The target is a DUF1805 domain-containing protein from an Omnitrophica bacterium, possibly a single domain of it: MLAVTKKIKTGSQTIEALLFPLQGKNLIVLRGSRGYVMCGYLNTSVARKCNDAAVKITGVATIADALRARVHSLTPAARRLGIKKGDIIKDILALIA

The starting binder is an antibody Fv: VH: EVQLQESGPSLVKPSQTLSLTCSVTGDSITRNIWNWIRKFPGNKLEYMGYISSRGTTLYNPSLKSRISITRDTSKNQYYLQLNSVTTEDTATYYCAREGGLLGMDYWGQGTTLTVSS VL: DVLMTQTPLSLPVSLGDQASISCRSSQSDPESRDLSYVEWYLQKPGQSPKLLIYKNSKRASGVPDRFSGSGSGTDFTLKISRVEAEDLGVYYCFQDYIFQYTFGAGTKLELK

The predicted pose of the binder on its target:
Amino acid sequence: MLAVTKKIKTGSQTIEALLFPLQGKNLIVLRGSRGYVMCGYLNTSVARKCNDAAVKITGVATIADALRARVHSLTPAARRLGIKKGDIIKDILALIA
Amino acid sequence: EVQLQESGPSLVKPSQTLSLTCSVTGDSITRNIWNWIRKFPGNKLEYMGYISSRGTTLYNPSLKSRISITRDTSKNQYYLQLNSVTTEDTATYYCAREGGLLGMDYWGQGTTLTVSS
Amino acid sequence: DVLMTQTPLSLPVSLGDQASISCRSSQSDPESRDLSYVEWYLQKPGQSPKLLIYKNSKRASGVPDRFSGSGSGTDFTLKISRVEAEDLGVYYCFQDYIFQYTFGAGTKLELK
Repeated sequence: MLAVTKKIKTGSQTIEALLFPLQGKNLIVLRGSRGYVMCGYLNTSVARKCNDAAVKITGVATIADALRARVHSLTPAARRLGIKKGDIIKDILALIA
Repeated sequence: EVQLQESGPSLVKPSQTLSLTCSVTGDSITRNIWNWIRKFPGNKLEYMGYISSRGTTLYNPSLKSRISITRDTSKNQYYLQLNSVTTEDTATYYCAREGGLLGMDYWGQGTTLTVSS
Repeated sequence: DVLMTQTPLSLPVSLGDQASISCRSSQSDPESRDLSYVEWYLQKPGQSPKLLIYKNSKRASGVPDRFSGSGSGTDFTLKISRVEAEDLGVYYCFQDYIFQYTFGAGTKLELK
């Protein structure tokens, strides 16, 4: 399966979604201009060292799953955007867009 | 256990505003997603919109100019307003909780609202 | 606008029959399988809708294993392996497609 890229509109702004199949599971990222949501393959500690506004989700197989998932963990920069653990991803897209 | 209960008038005249309340127990409306759905005569369901855990709203585009969903966190209630109603808005109205990946797992009993002169 | 076309609209059965209900999303993009989230609901007479299946194929808590959901992308199916009297009512599919929320028209499962 080829990689999926989609633009998701949130108000007047856009989130760029990536789904890239690996060995039976998918790498998933939702990227805005101010931060991003990342699946369990990516490392929150690394994102923190880069001063990224990064939000981690787990247990997701598709972009649709990702939008309904809850924040598992996040970097201090993401917290400064007003995001917190347990937030539903579709509810915080405007904060990273 | 989570419970939702709709309340409001059962009859509204055309051109008026429909106003309904959903009272929630067993969960806080500052968590999860809180939806409104209606069922028309003939059993057709229509998704109307939600208010989120953070208080942001999403509306069905077909209703966008007429619908408003608000909340009062101190009463643990959320509300539906639908302006400029017509007889086409006669329906049973439901409130429902969405727990993210779990879908709409708790629904109210529904309240039937008739729009008639 | 996303439409969910549900078939059949009426499904007469005898108890013990297999039953199959289909929904098709108007989104025909091959990538739809990764953007669709489908649920199935049952509404029995005099009751509120009850969630049966979420995430295309996952049974909700307390739902018997005679119910199964399948499909992805544009085509989705709910199957009941052996219909029981408690299964009668109206079945609805529901799709969340990138903030576009749509119910199917419903399928009335009723005795012959």

The site is rich in charged residues. The target's R68 pairs with VH E98, VL E39 and VL D96, and its K90 lies among VH I33, VH E98, VL F99 and VL Y101. CDR-H2 gathers around target D91, while CDR-L1 reaches target K6 and the helix carrying I63 and A64. Numbering is sequential along each chain; binder residues are marked VH or VL, and unmarked residues are the target's. All structures and binding outcomes here are computed, not measured.

The first variant changes VL D to N at position 96 and VL F to W at position 99. It is predicted to bind more tightly and becomes the current lead. The neutral amide replaces a salt bridge to R68 with hydrogen bonding, and the larger ring keeps the nonpolar contact with I8 and L93 while leaving K90. The backbone of VL I98 also gains a hydrogen bond to K90. Either mutation could be responsible.

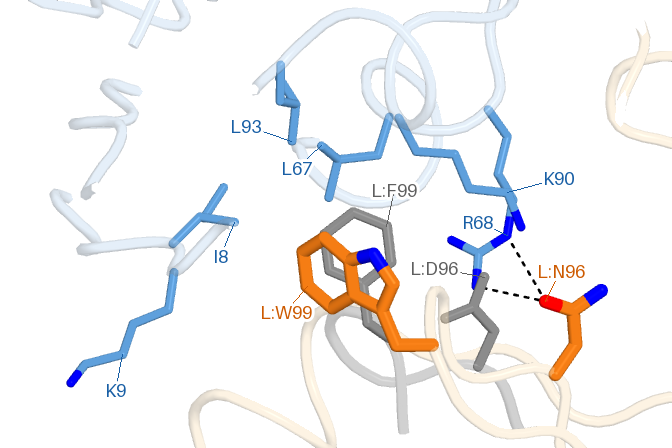
VL F99W and D96N near target I8, R68, K90 and L93, with old side chains gray, new ones orange and target residues blue. Dashes in these pictures mark polar contacts in a single prediction; the text counts only contacts that most of the models share.

VH L to M at position 101, with VL E to D at position 31, leaves predicted binding about the same, and the current lead stays. Methionine lies against D65 and R68 just as leucine does. The aspartate forms a salt bridge with K6, which the glutamate only grazes, but this brings no evident net benefit.

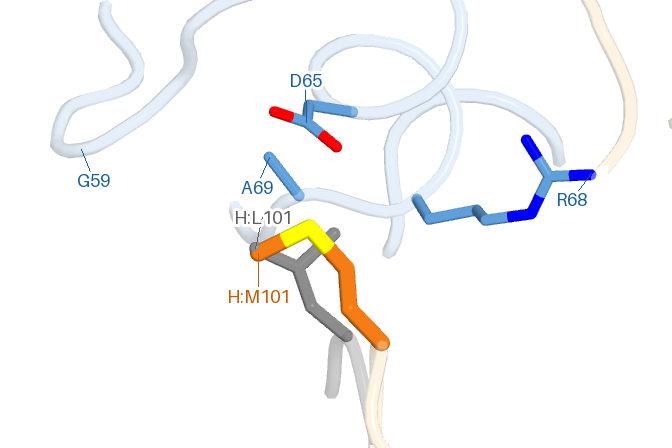
VH L101M beside target D65, R68 and A69.

The next variant combines VH R to L at position 54, VH L to G at position 101 and VL L to K at position 35. It is predicted to bind much more weakly and is dropped; the model cannot place it reliably. In the current lead, VH R54 pairs with D87 and hydrogen-bonds to the G82 backbone, which a leucine side chain cannot do. Glycine removes the side chain covering D65 and R68, and lysine puts a charge where VL L35 meets nonpolar I63 and L67. Any of these could hurt.

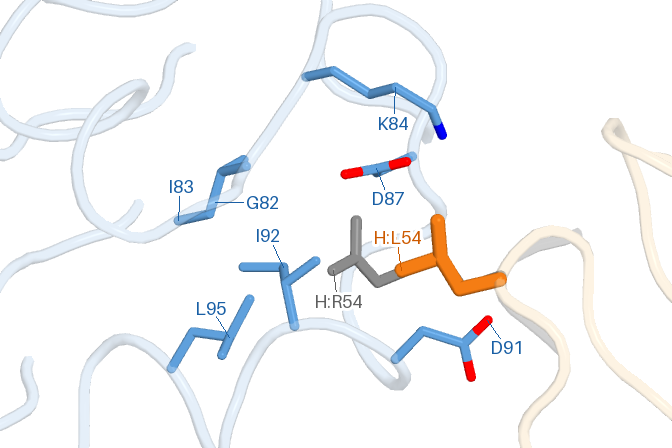
VH R54L, laid onto the earlier design's pose, near target G82, D87, D91 and I92.

With VH Y to W at position 50 and VL W to S at position 99, predicted binding is much weaker, and neither mutation is kept. The tyrosine rests against K90, whereas the tryptophan hardly reaches it. Serine is too small to cover I8 and L93 and makes no stable contact. Lost packing probably explains the decline.

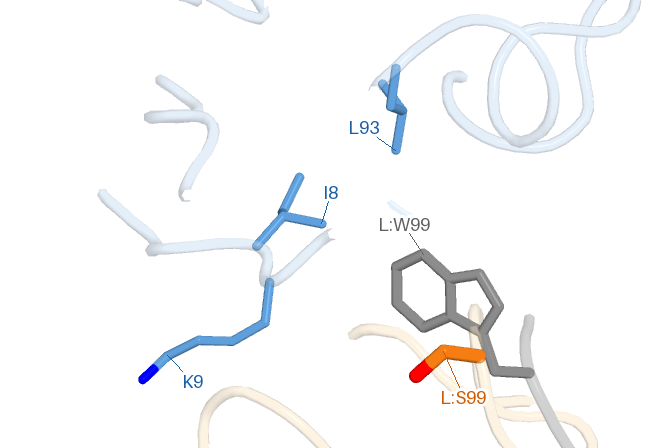
VL W99S near target I8, K9 and L93.

A variant carrying VH N to D at position 32 and VH G to Q at position 99 is predicted to bind more weakly and is set aside. The hydrogen bond from VH 32 to R70 becomes a salt bridge, while glutamine, like glycine, only skims R70. These contacts do not explain the loss.

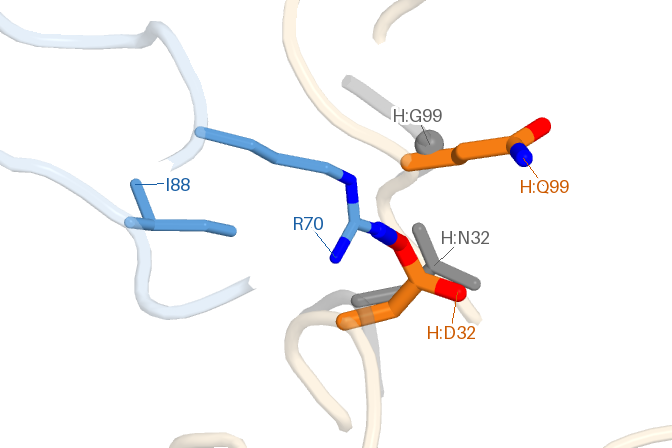
VH N32D and G99Q near target R70 and I88.

Changing VH G to S at position 100 and VL I to L at position 98 gives weaker predicted binding, so the current lead stands. Leucine keeps the contact with L67 and the backbone hydrogen bond to K90, and also leans on that lysine. Serine stays marginal to the interface. Little is visibly lost, so the cost may lie in loop shape, which depends on glycine's flexibility and on side-chain branching.

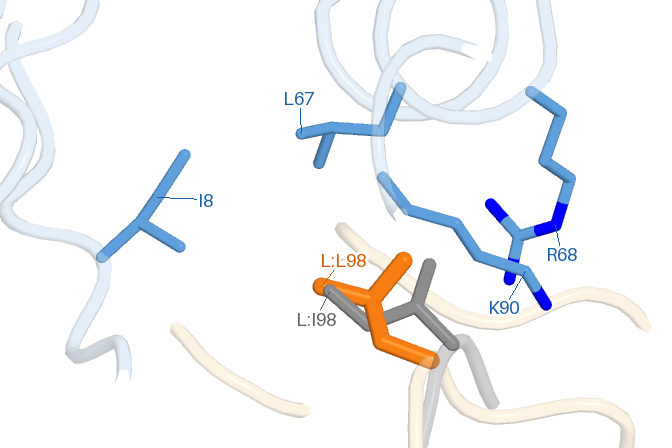
VL I98L among target I8, L67, R68 and K90.

VH I to Y at position 33 comes with VL S to G at position 36 and VL Y to L at position 97. This variant is predicted to bind more tightly, and all three mutations pass into the current lead. Where isoleucine only brushes K90, tyrosine lies against I88 and D91 and hydrogen-bonds to the latter, its ring and hydroxyl suiting a partly nonpolar, partly acidic patch. The VL positions make little contact before or after, although nearby VL P30 gains a backbone hydrogen bond to K6. The tyrosine is a plausible contributor, but is not tested alone.

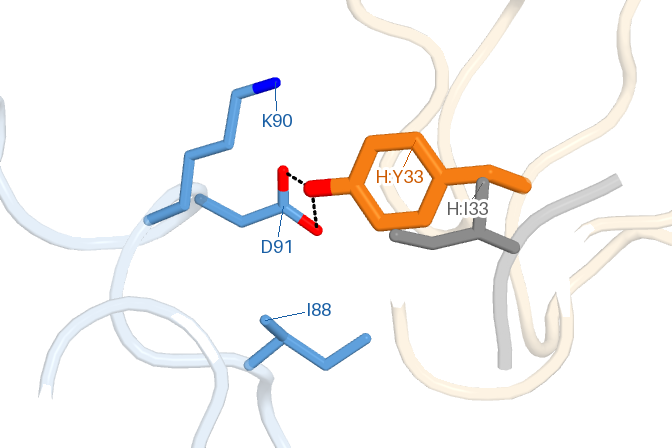
VH I33Y beside target I88, K90 and D91.

VL I to H at position 98, together with VL Y to F at position 101, is predicted to bind far more weakly and is discarded. No dependable complex emerges, so the explanation is inferred from the current lead. Histidine puts a polar ring where isoleucine fits against L67, R68 and K90, and phenylalanine lacks the hydroxyl that hydrogen-bonds to K90.

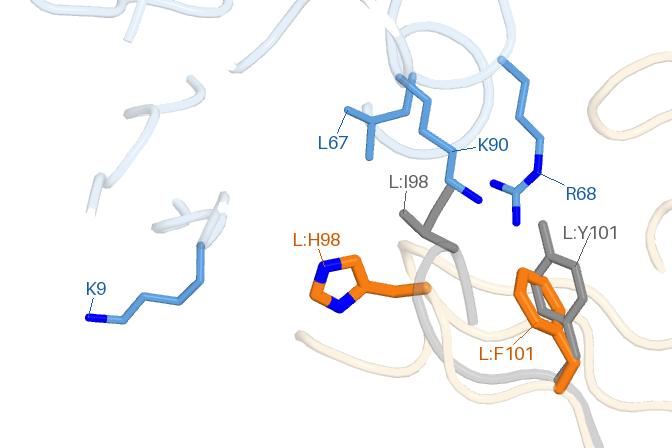
VL I98H and Y101F, laid onto the earlier design's pose, near target L67, R68 and K90.

Pairing VH L to M at position 101 with VL N to D at position 96 makes no appreciable difference to predicted binding, and the current lead is retained. Methionine lies along D65, R68 and A69, whereas leucine here touches R68, I88 and K90. Aspartate restores the salt bridge to R68. Unless the mutations offset each other, R68 seems to accept either an amide or an acid at VL 96.

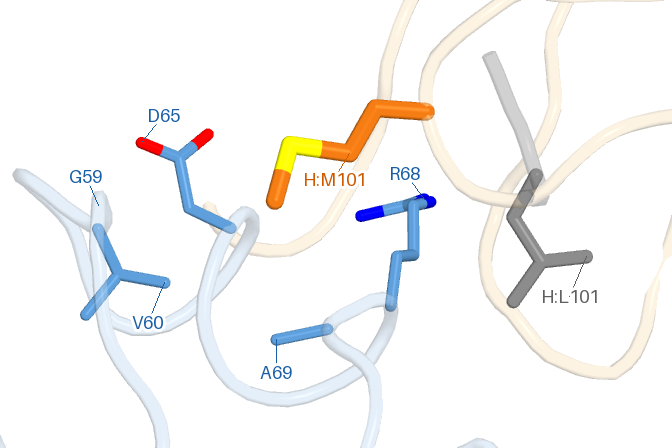
VH L101M near target D65, R68 and A69, with the old binder laid onto the new pose.

Another variant has VH Y to R at position 50 and VL I to Y at position 98. Predicted to bind more weakly, it goes no further. Arginine gives up the tyrosine's packing and hydrogen bond with K90 and brings a like charge near that lysine. The new VL tyrosine reaches I8 and L93, but loses the R68 contact and the backbone hydrogen bond to K90, while VL L35 leaves I63. The added bulk apparently does not compensate.

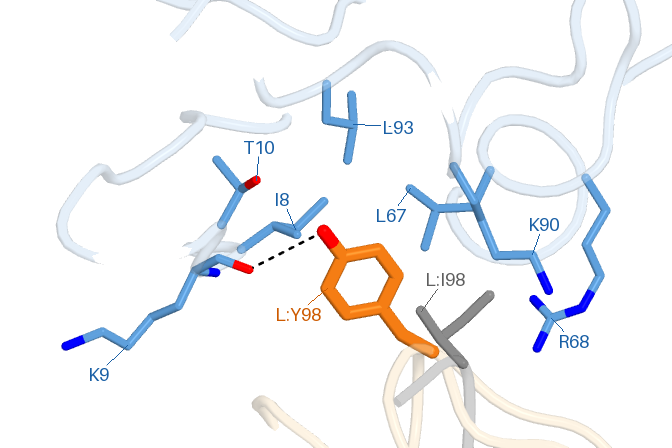
VL I98Y among target I8, L67, K90 and L93.

For VL D to W at position 34 and VL I to D at position 98, the prediction is much weaker binding, and both are rejected. Tryptophan finds V4, L19 and the A64 backbone, but the salt bridge to K6 disappears, as does the bond from VL P30. Aspartate at VL 98 holds no lasting contact despite the nearby R68 and K90, suggesting that this position needs nonpolar surface more than opposite charge.

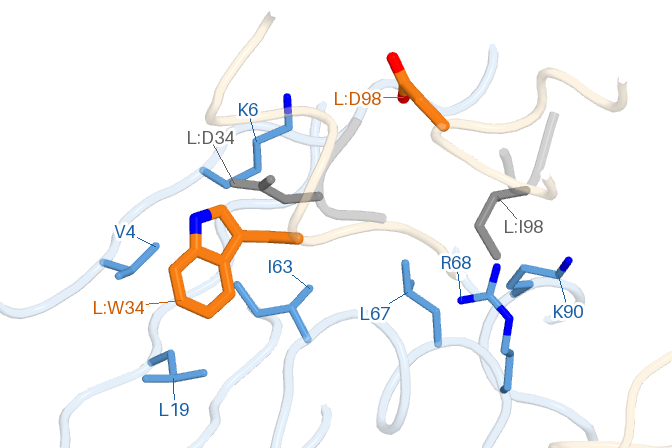
VL D34W and I98D near target V4, K6, L19, L67, R68 and K90.

VH S to G at position 52 and VL Y to P at position 37 produce a variant predicted to bind far more weakly, which is not pursued. Its position on the target is uncertain. The serine has only slight contact with D91, but the tyrosine covers A64 and R68 and hydrogen-bonds to D65. Proline cannot reproduce this and may also distort the backbone.

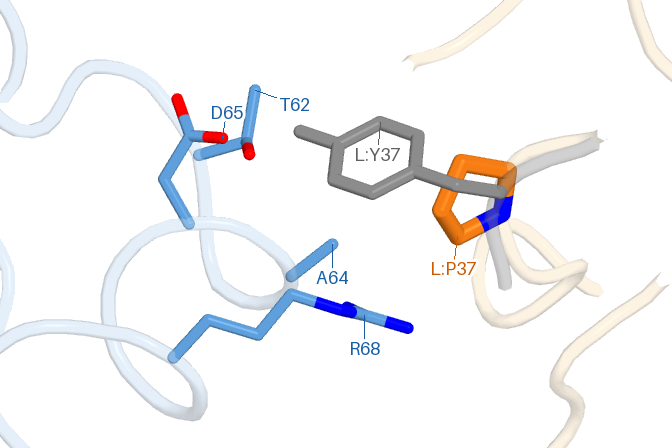
VL Y37P, laid onto the earlier design's pose, near target A64, D65 and R68.

The combination of VH S to A at position 53 and VH L to M at position 101 is predicted to bind more tightly and becomes the current lead. Alanine gives up a hydrogen bond to D91, but VH Y33 gains one to that residue's backbone, as VL Y37 does to the backbone of D65. The flexible methionine again settles along D65, R68 and A69. Since it brings no net gain in its earlier pairings, the benefit may depend on the alanine or on the two together.

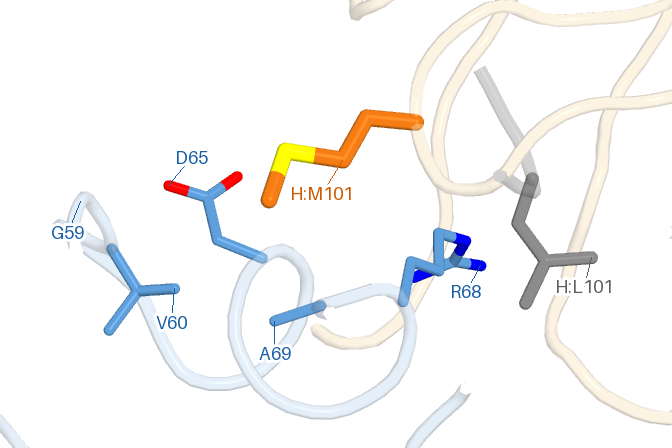
VH L101M beside target D65, R68 and A69, with the old binder laid onto the new pose.

Introducing VH N to E at position 32 and VL D to A at position 34 weakens predicted binding, leaving the current lead in place. Glutamate forms a salt bridge with R70, but alanine loses the one with K6, and VL P30 and VL E31 lose their hold on the K6–K7 strand. Loosening of CDR-L1 may outweigh the new ion pair.

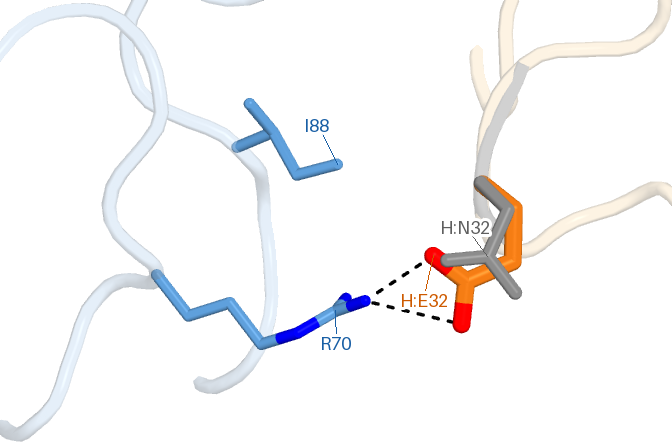
VH N32E near target R70 and I88.

A variant with VH G to L at position 99, VL Y to W at position 37 and VL L to G at position 97 is predicted to bind much more weakly and is not adopted. Tryptophan still covers A64 and R68 but loses the tyrosine's hydrogen bonding to D65. The other two positions remain peripheral, yet VH Y50 detaches from K90 and VL P30 from K6, which suggests a wider shift in fit.

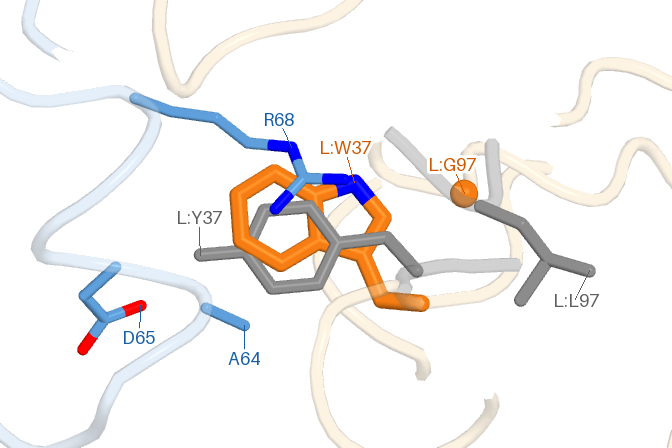
VL Y37W and L97G near target A64, D65 and R68.

The best design overall carries VH I33Y, S53A and L101M with VL S36G, D96N, Y97L and F99W. It is predicted to bind much more tightly than the starting Fv, with a confidently modelled interface.

Its sequence is: VH: EVQLQESGPSLVKPSQTLSLTCSVTGDSITRNYWNWIRKFPGNKLEYMGYISARGTTLYNPSLKSRISITRDTSKNQYYLQLNSVTTEDTATYYCAREGGMLGMDYWGQGTTLTVSS VL: DVLMTQTPLSLPVSLGDQASISCRSSQSDPESRDLGYVEWYLQKPGQSPKLLIYKNSKRASGVPDRFSGSGSGTDFTLKISRVEAEDLGVYYCFQNLIWQYTFGAGTKLELK

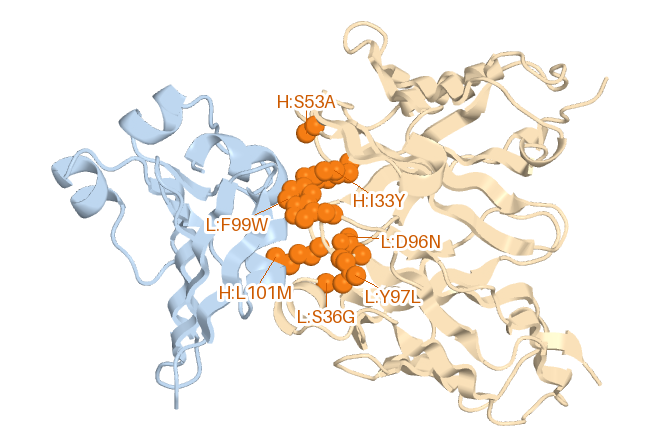
The whole final complex, with the target pale blue, the binder pale orange and side chains that differ from the start as orange spheres.

Because mutations are tested in groups, the preferences at single positions are inferences. The predictions favor tyrosines that combine packing with hydrogen bonding: VH Y33 at I88 and D91, VH Y50 and VL Y101 at K90, and VL Y37 at A64, D65 and R68. They favor nonpolar side chains at VL L35 and VL I98 around L67, a large aromatic at VL 99 near K9 and K90, and methionine or leucine at VH 101 over R68. Among polar contacts, they support arginine at VH 54 for D87, aspartate at VL 34 for K6, and asparagine or aspartate at VL 96 for R68.

They disfavor replacing those tyrosines or VL I98, shrinking VL W99, and adding side chains to the glycines at VH 99 and 100. Extra salt bridges bring no evident reward, and both variants with an acid at VH 32 facing R70 are predicted to bind more weakly. On this charged surface, the predictions favor close packing supported by well-placed hydrogen bonds over simply adding opposite charges.